# Designing a minibinder for a clostridial ThiS family protein

Target sequence (a ThiS family protein from Clostridia, or possibly one domain of it): MRVTVTFLGPAASFAGRTAAVLEVAAPATVKEILEVAANECGFRVDPAAWAVLLDGRGVPPEDWDACTVDQDCQLTVLPMLAGG

Starting binder (79 residues): HNRSLFVGNPELALRFARLYVEVLEKAEREGLSRSELIAEIKRLVRRFVRENGLSKEEAREFFRDSFVGRDYDIFAEAI

Predicted starting complex, target first:
């Protein structure tokens, strides 16, 4: 499946680009997709640093390894607000 | 625990995400306090809701669906 990833702000700096198009075997978890992105772009999978939107819906970090995608999709990676 | 992900409004969510990151980056550059940053975020949320014609209920649903976690509380207070 084709996954388009958009990296915003600091995420783009770590990835070295603002976007990537990934080919990922379906089905895959959000965590697995992020790991493919990390392998191709130098982006680091860090549940404390990033918020992830999947097709415009937020995926909390505790759900990344259980949330499964089986068709072409779009991810957006952006920083979390630090502190609480 | 497996969940199918939902079809959202990726264009609208991406539009807000870009603006939100710009506010975060501006706050870092200008050394805003946390209270100043939160005020800027709330101002952004109110402007975004108005400019995109969202009712109060539509705005709550949009931000709840797209921006789960601690940031949602800030967004919800602005609405």
């Amino acid at each position: 499946m084709r996954v388009t990833v958009t990296f915003l702000g600091p995420a783009a700096s770590f990835a070295g680009r603002t976007a990537a198009v990934l080919e990922v075997a379906a089905p895959a978890t959000v965590k697995e997709i992020l790991e493919v992105a990390a392998n191709e772009c130098g982006f680091r999978v860090d549940p404390a640093a990033w918020a992830v939107l999947l097709d415009g819906r937020g995926v909390p970090p505790e759900d990344w390894d259980a949330c499964t995608v089986d068709q072409d999709c779009q991810l957006t990676v952006l920083p979390m607000l630090a502190g609480g | 625990h497996n969940r199918s992900l939902f079809v959202g409004n990726p264009e609208l969510a991406l539009r807000f995400a870009r603006l939100y990151v710009e506010v975060l980056e501006k706050a870092e550059r200008e050394g805003l306090s946390r209270s100043e940053l939160i005020a800027e975020i709330k101002r952004l949320v109110r402007r975004f809701v108005r400019e995109n014609g969202l009712s109060k209920e539509e705005a709550r649903e949009f931000f709840r669906d797209s921006f789960v976690g601690r940031d949602y509380d800030i967004f919800a207070e602005a609405i």

The site was a face of the target made of strands and loops. It included hydrophobic side chains (L8, L53, L78), a polar loop running from D55 through G56 and R57 to G58, and the tail from M80 onward. The starting binder met it with four helices and the loop between helices 3 and 4.

All structures and binding outcomes here were computed, and none was measured. Each variant was compared with the parent sequence, meaning the best design up to that point. Residues belong to the binder unless marked as the target's.

## 1. F67H and V68A

Both changes fell in the loop after helix 3, where F67 lay against target L53 and V68 against target G58 and P60. Bottom line on the pair: predicted binding was essentially unaffected, and the parent sequence stayed.

H67 only grazed target G58, A68 only grazed target A51, and S66 lost its hydrogen bond to the backbone of target G56. The contacts did not explain why this thinner packing cost so little.

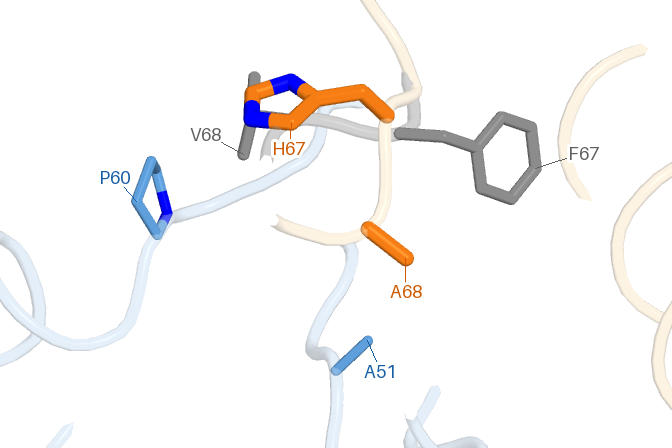
V68A and F67H near target A51 and P60, with the old binder overlaid on the new pose (old side chains gray, new ones orange, target residues blue). In every panel, a dashed line is a polar contact in that particular model; the text follows the consensus of the predictions, so the two can differ.

## 2. R34F and L37V

In helix 2, R34 hydrogen-bonded to the backbone of target A82, and L37 packed against target L81. The predicted effect on binding was neutral, so neither change was kept.

F34 settled on target L81 as the shorter V37 drew back. I41 also reached that leucine, while Y20 and F67 met target L78. The added hydrophobic contact may have offset the lost hydrogen bond.

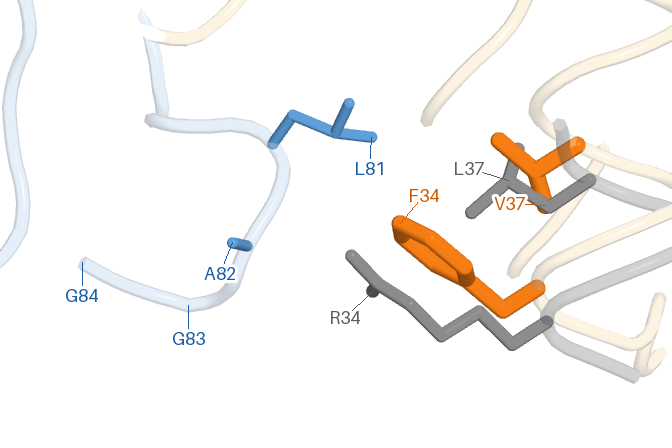
R34F and L37V beside target L81, A82, G83 and G84.

## 3. R3Y and V21W

In helix 1, R3 had no stable contact with the target, whereas V21 nestled among target L8, L78 and P79. This variant lost a great deal of predicted affinity and was dropped.

No reliable bound structure emerged. Tryptophan was plausibly too large for the space that valine filled, although R3Y could not be cleared of blame.

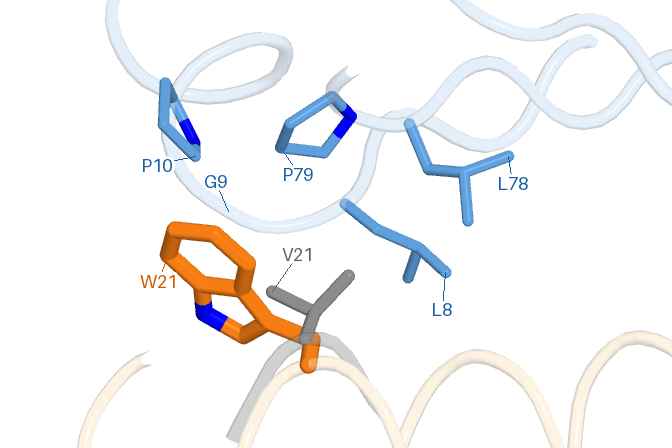
V21W with target L8, G9, P10, L78 and P79.

## 4. R3S, L14F and R70E

R3 lay outside the interface, and L14, further along helix 1, rested on target L8. In helix 4, R70 hydrogen-bonded to the backbone of target G83 and leaned on target G84. The trio was likely a setback for predicted binding and was discarded.

The pose was too uncertain to read. Phenylalanine may have crowded the target's strands, or glutamate, unable to donate a hydrogen bond as arginine does, may have released the tail.

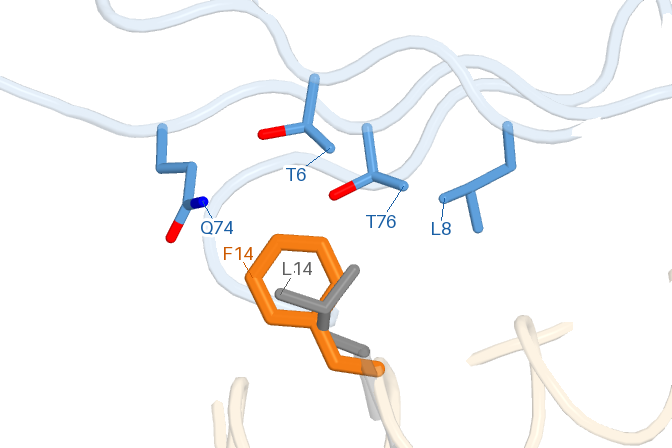
L14F with target T6, L8, Q74 and T76.

## 5. F6E and G8R

Early in helix 1, F6 brushed target R57 and G8 brushed target D55. Predicted affinity after these changes was about the same, and the parent sequence stood.

E6 found no steady partner. R8 packed against target R57, bringing two positive charges together, so repulsion may have cancelled any benefit from the packing.

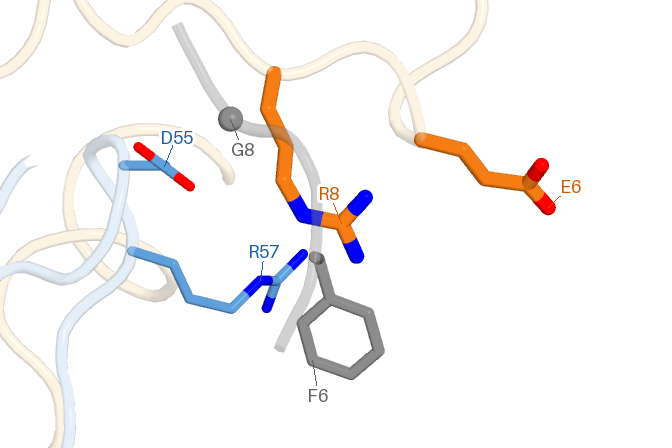
G8R and F6E near target D55 and R57.

## 6. R3P and V7A

R3 made no lasting contact, and V7, one helical turn on, lightly touched target R57. Bottom line on these two: modelled binding hardly moved, and neither was adopted.

P3 remained clear of the target and A7 kept the light touch, while I41 gained contact with target L81. Both positions seemed peripheral, and proline is often tolerated at the start of a helix.

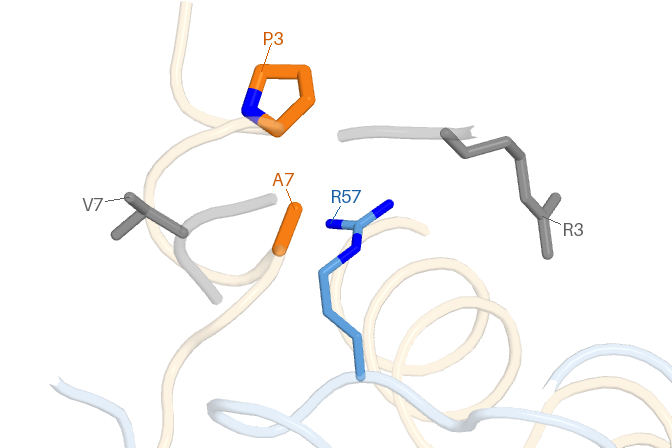
V7A and R3P near target R57, with the old binder overlaid on the new pose.

## 7. V7A and P10A

In helix 1, V7 skimmed target R57 and P10 sat against target D55. The computed effect on binding was neutral, leaving the parent sequence in place.

A7 lost touch with the target, and A10 only just reached target D55 and G56. The original side chains probably contributed little against this polar loop.

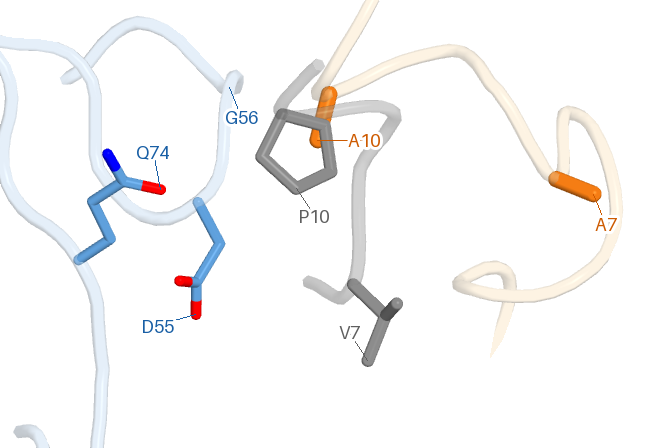
P10A and V7A near target D55, G56 and Q74.

## 8. N2L and S66H

N2, at the start of helix 1, had no regular target partner. S66, at the end of helix 3, hydrogen-bonded to the backbone of target G56. The variant lost predicted affinity and was set aside.

It gave no trustworthy pose. S66H was the likelier cause, since a ring may fit poorly where serine lay so close to the target's backbone.

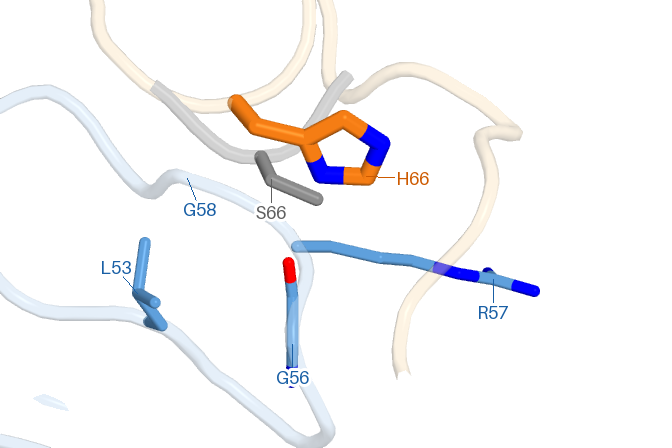
S66H with target L53, G56, R57 and G58.

## 9. N9R, D71M and I74V

N9 in helix 1 brushed target D55 and G56. In helix 4, D71 lay against target L81, which I74 scarcely reached. Together the changes were likely a large improvement in predicted binding, and this variant became the parent sequence.

M71 spread across target A51, M80 and L81, and V74 packed on L81 too, while R9 only grazed target G56. Y20 and L24 gained contacts with target L78 and P79 respectively, and R70 with target G83, though V21 left P79. Replacing a charged aspartate with a flexible, nonpolar methionine on a hydrophobic patch was an attractive explanation, but no change was tested alone.

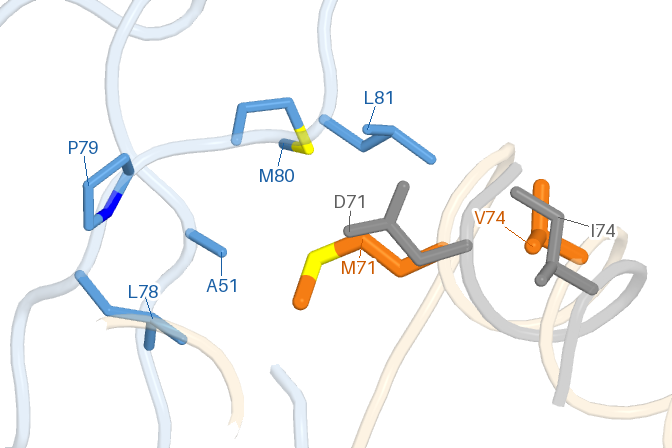
D71M and I74V with target A51, L78, P79, M80 and L81.

## 10. A13T, R18K and D65E

In helix 1, A13 touched target G56 and R18 lay on target L8. D65 in helix 3 formed a salt bridge with target R57 and a backbone hydrogen bond with target G58. Predicted affinity after the three changes was reduced, and they were not retained.

T13 added a hydrogen bond to the backbone of target G56, K18 still met target L8, and I41 reached target L81. However, E65 kept only the backbone bond, and V21 slipped off target L78. Those losses may have outweighed the gains: even with the same charge, the longer side chain did not preserve the salt bridge.

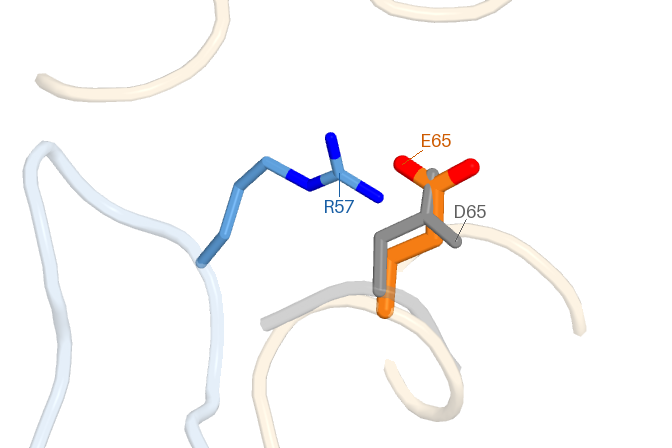
D65E beside target R57.

## 11. F6E and P10Q

In this parent sequence F6 had no steady contact, and P10 rested on target D55. Bottom line on the pair: predicted binding improved, and both changes were carried forward.

E6 formed a salt bridge with target R57. Q10 stayed on target D55 and hydrogen-bonded to target Q74. R9, L14 and I41 gained packing on target R57, T76 and L81 respectively, while S66 lost its bond to target G56. Polar side chains seemed to suit this edge of the site. F6E had made no salt bridge in variant 5, so its role apparently depended on its neighbours.

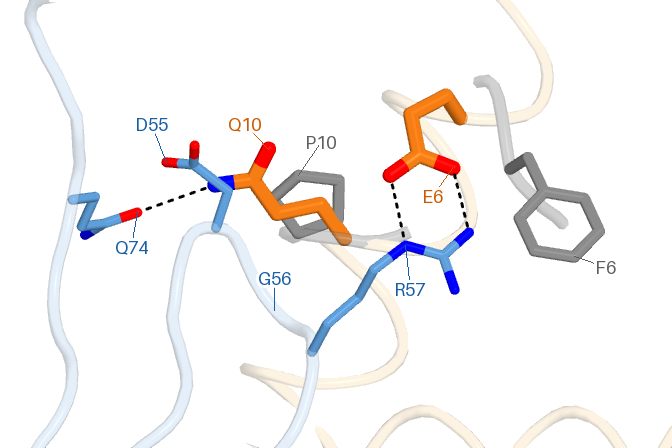
P10Q and F6E with target D55, G56, R57 and Q74.

## 12. A17K, R18K and E25K

Along helix 1, A17 lightly touched target L8 and L78, R18 packed on target L8, and E25 skimmed target G9 and P10. The predicted effect on binding was strongly negative, and the parent sequence was kept.

No dependable pose was found. A17K was a natural suspect because it aimed a long, charged side chain at two leucines, but either other lysine could have contributed.

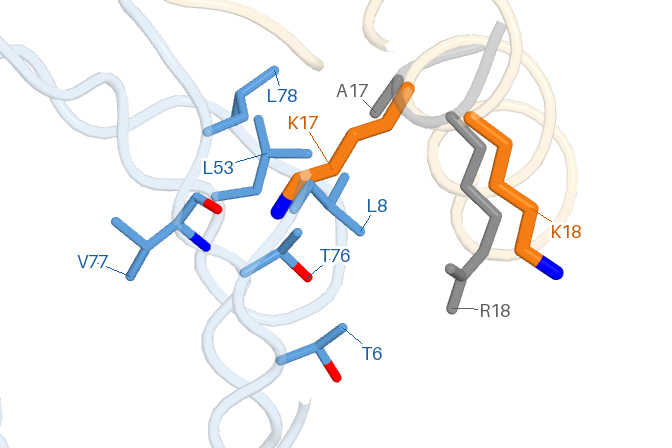
A17K and R18K near target T6, L8, L53, T76, V77 and L78, with the variant overlaid on the earlier design's pose.

## 13. E25Y and S66K

E25 sat at the fringe of target G9 and P10, and the backbone of S66 hydrogen-bonded to that of target G58. The variant suffered a large loss of predicted affinity and was rejected.

Its placement on the target was unresolved. As in variant 8, a larger residue at position 66 may have disturbed the close approach to the loop, though E25Y could also have been responsible.

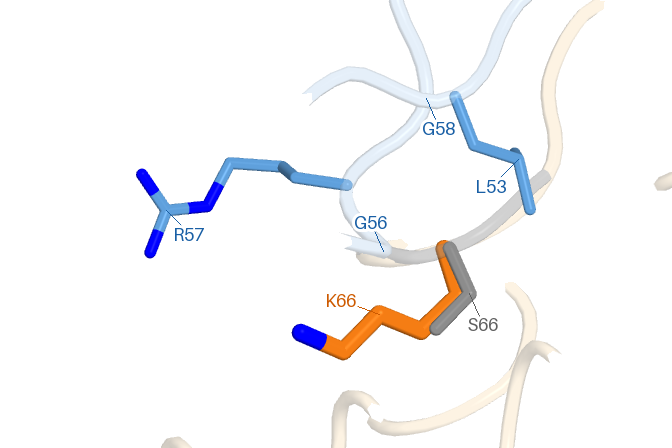
S66K with target L53, G56, R57 and G58.

## 14. R9E and S66Y

R9 packed against target R57 despite their like charges, and S66 held its backbone bond to target G58. The pair was likely a major setback for predicted binding and went no further.

E9 made no steady contact, although its charge complemented target R57. Y66 kept the backbone bond and pressed on target G56 and R57, and L14 also met G56. Both salt bridges to target R57, from E6 and D65, disappeared, as did the bond from Q10 to target Q74. The tyrosine's bulk, the loss of R9, or both may have disrupted this polar network.

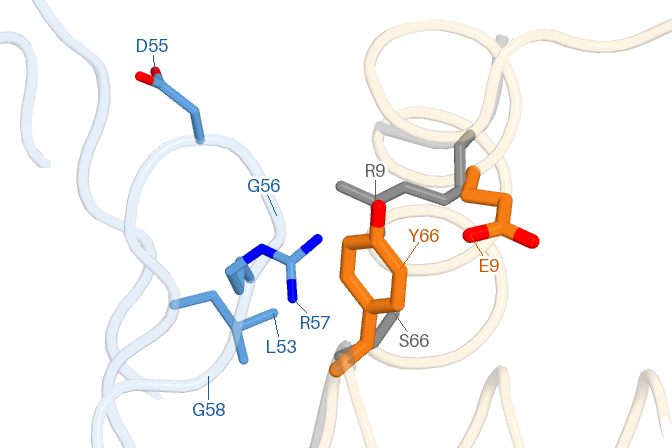
S66Y and R9E with target L53, D55, G56, R57 and G58.

## 15. Q10L and V21I

Q10 lay on target D55 and hydrogen-bonded to target Q74, while V21 packed between target L8 and L78. Modelled affinity after these changes was reduced, so the parent sequence remained.

L10 still touched target D55 but had no side-chain group for hydrogen bonding. I21 met target L8, G9 and P79 but not L78, and R18 left target L8. Y20 and S66 gained bonds to the backbone of target P79 and G56 respectively. A nonpolar leucine beside an aspartate, or a shift forced by the larger isoleucine, could have accounted for the decline.

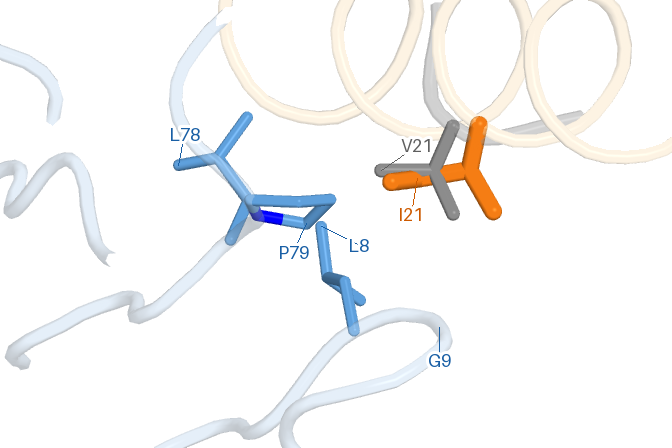
V21I with target L8, G9, L78 and P79.

## 16. L24W and V68Y

L24 in helix 1 touched target P79, and V68 in the loop touched target G58 and P60. Bottom line on these changes: computed binding improved, and the variant became the parent sequence.

W24 covered target P10, P79 and L81. Y68 lay across target A51, G58, V59, P60, P61 and M80 and hydrogen-bonded to the backbone of target V52. Y20 gained packing and a hydrogen bond at target P79, and L14 reached target G56. Aromatic rings stack well on prolines, and the broader coverage probably outweighed the loss of the links from Q10 to target Q74, V21 to target L78 and D65 to target R57.

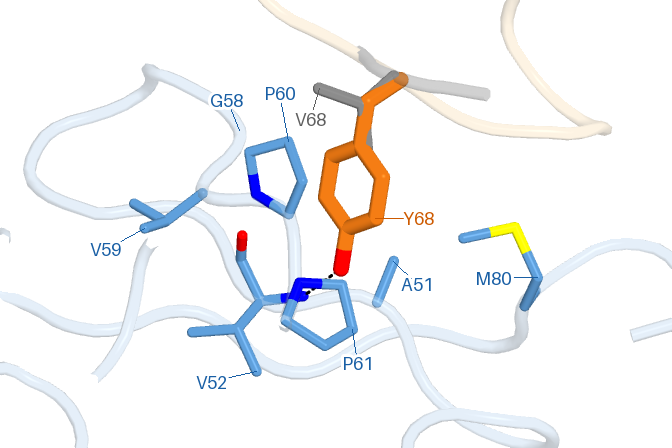
V68Y with target A51, V52, G58, V59, P60, P61 and M80.

## 17. E6F and R9N

These changes restored two starting residues in helix 1. E6 had a salt bridge with target R57, while R9 packed on that arginine and by now hydrogen-bonded to the backbone of target D55 and G56. The predicted effect on binding was negative, and the reversions were not kept.

Neither F6 nor N9 held a steady contact, although Y68 gained a bond to the backbone of target V59. The result suggested that E6 and R9, as a pair, helped secure helix 1 to the polar loop.

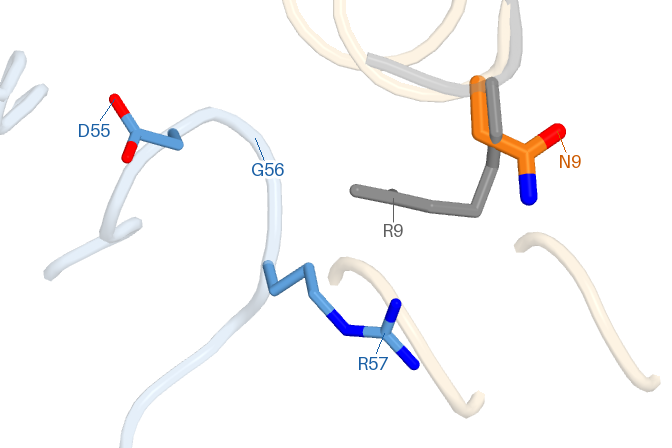
R9N near target D55, G56 and R57.

## The best design

Variant 16 was the best overall, with far better predicted binding than the start and a confidently modelled interface. It carried F6E, N9R, P10Q, L24W, V68Y, D71M and I74V.

Final sequence: HNRSLEVGRQELALRFARLYVEVWEKAEREGLSRSELIAEIKRLVRRFVRENGLSKEEAREFFRDSFYGRMYDVFAEAI

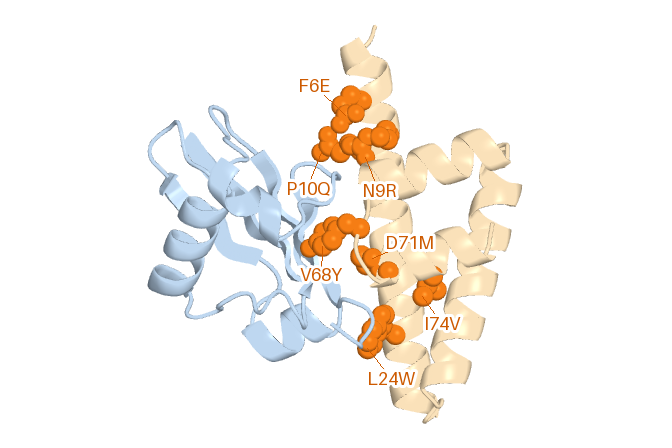
The final complex, with the target in pale blue, the binder in pale orange and side chains that differ from the start as orange spheres.

## What this target wants from a binder

The predictions favored broad hydrophobic coverage of target A51, L78, P79, M80 and L81 and the nearby prolines. Aromatic rings at 20, 24 and 68 and methionine at 71 supplied much of it, with I41 and V74 against target L81 and F67 against target L53. At the target's D55 to G58 loop, they favored polar partners: glutamate at 6 for the salt bridge, arginine at 9 to reach the backbone, and glutamine at 10. Positions 3 and 7 appeared more permissive.

Where the binder lay close to the target, the predictions favored keeping alanine at 17, valine at 21 and serine at 66. Every variant that enlarged one of these fared worse, as did those that replaced R9, R18 or E25. Because changes always came in groups, these preferences were inferences, but they argued against adding bulk at tight contacts, pointing charge at the target's leucines, or stripping the polar partners from target R57.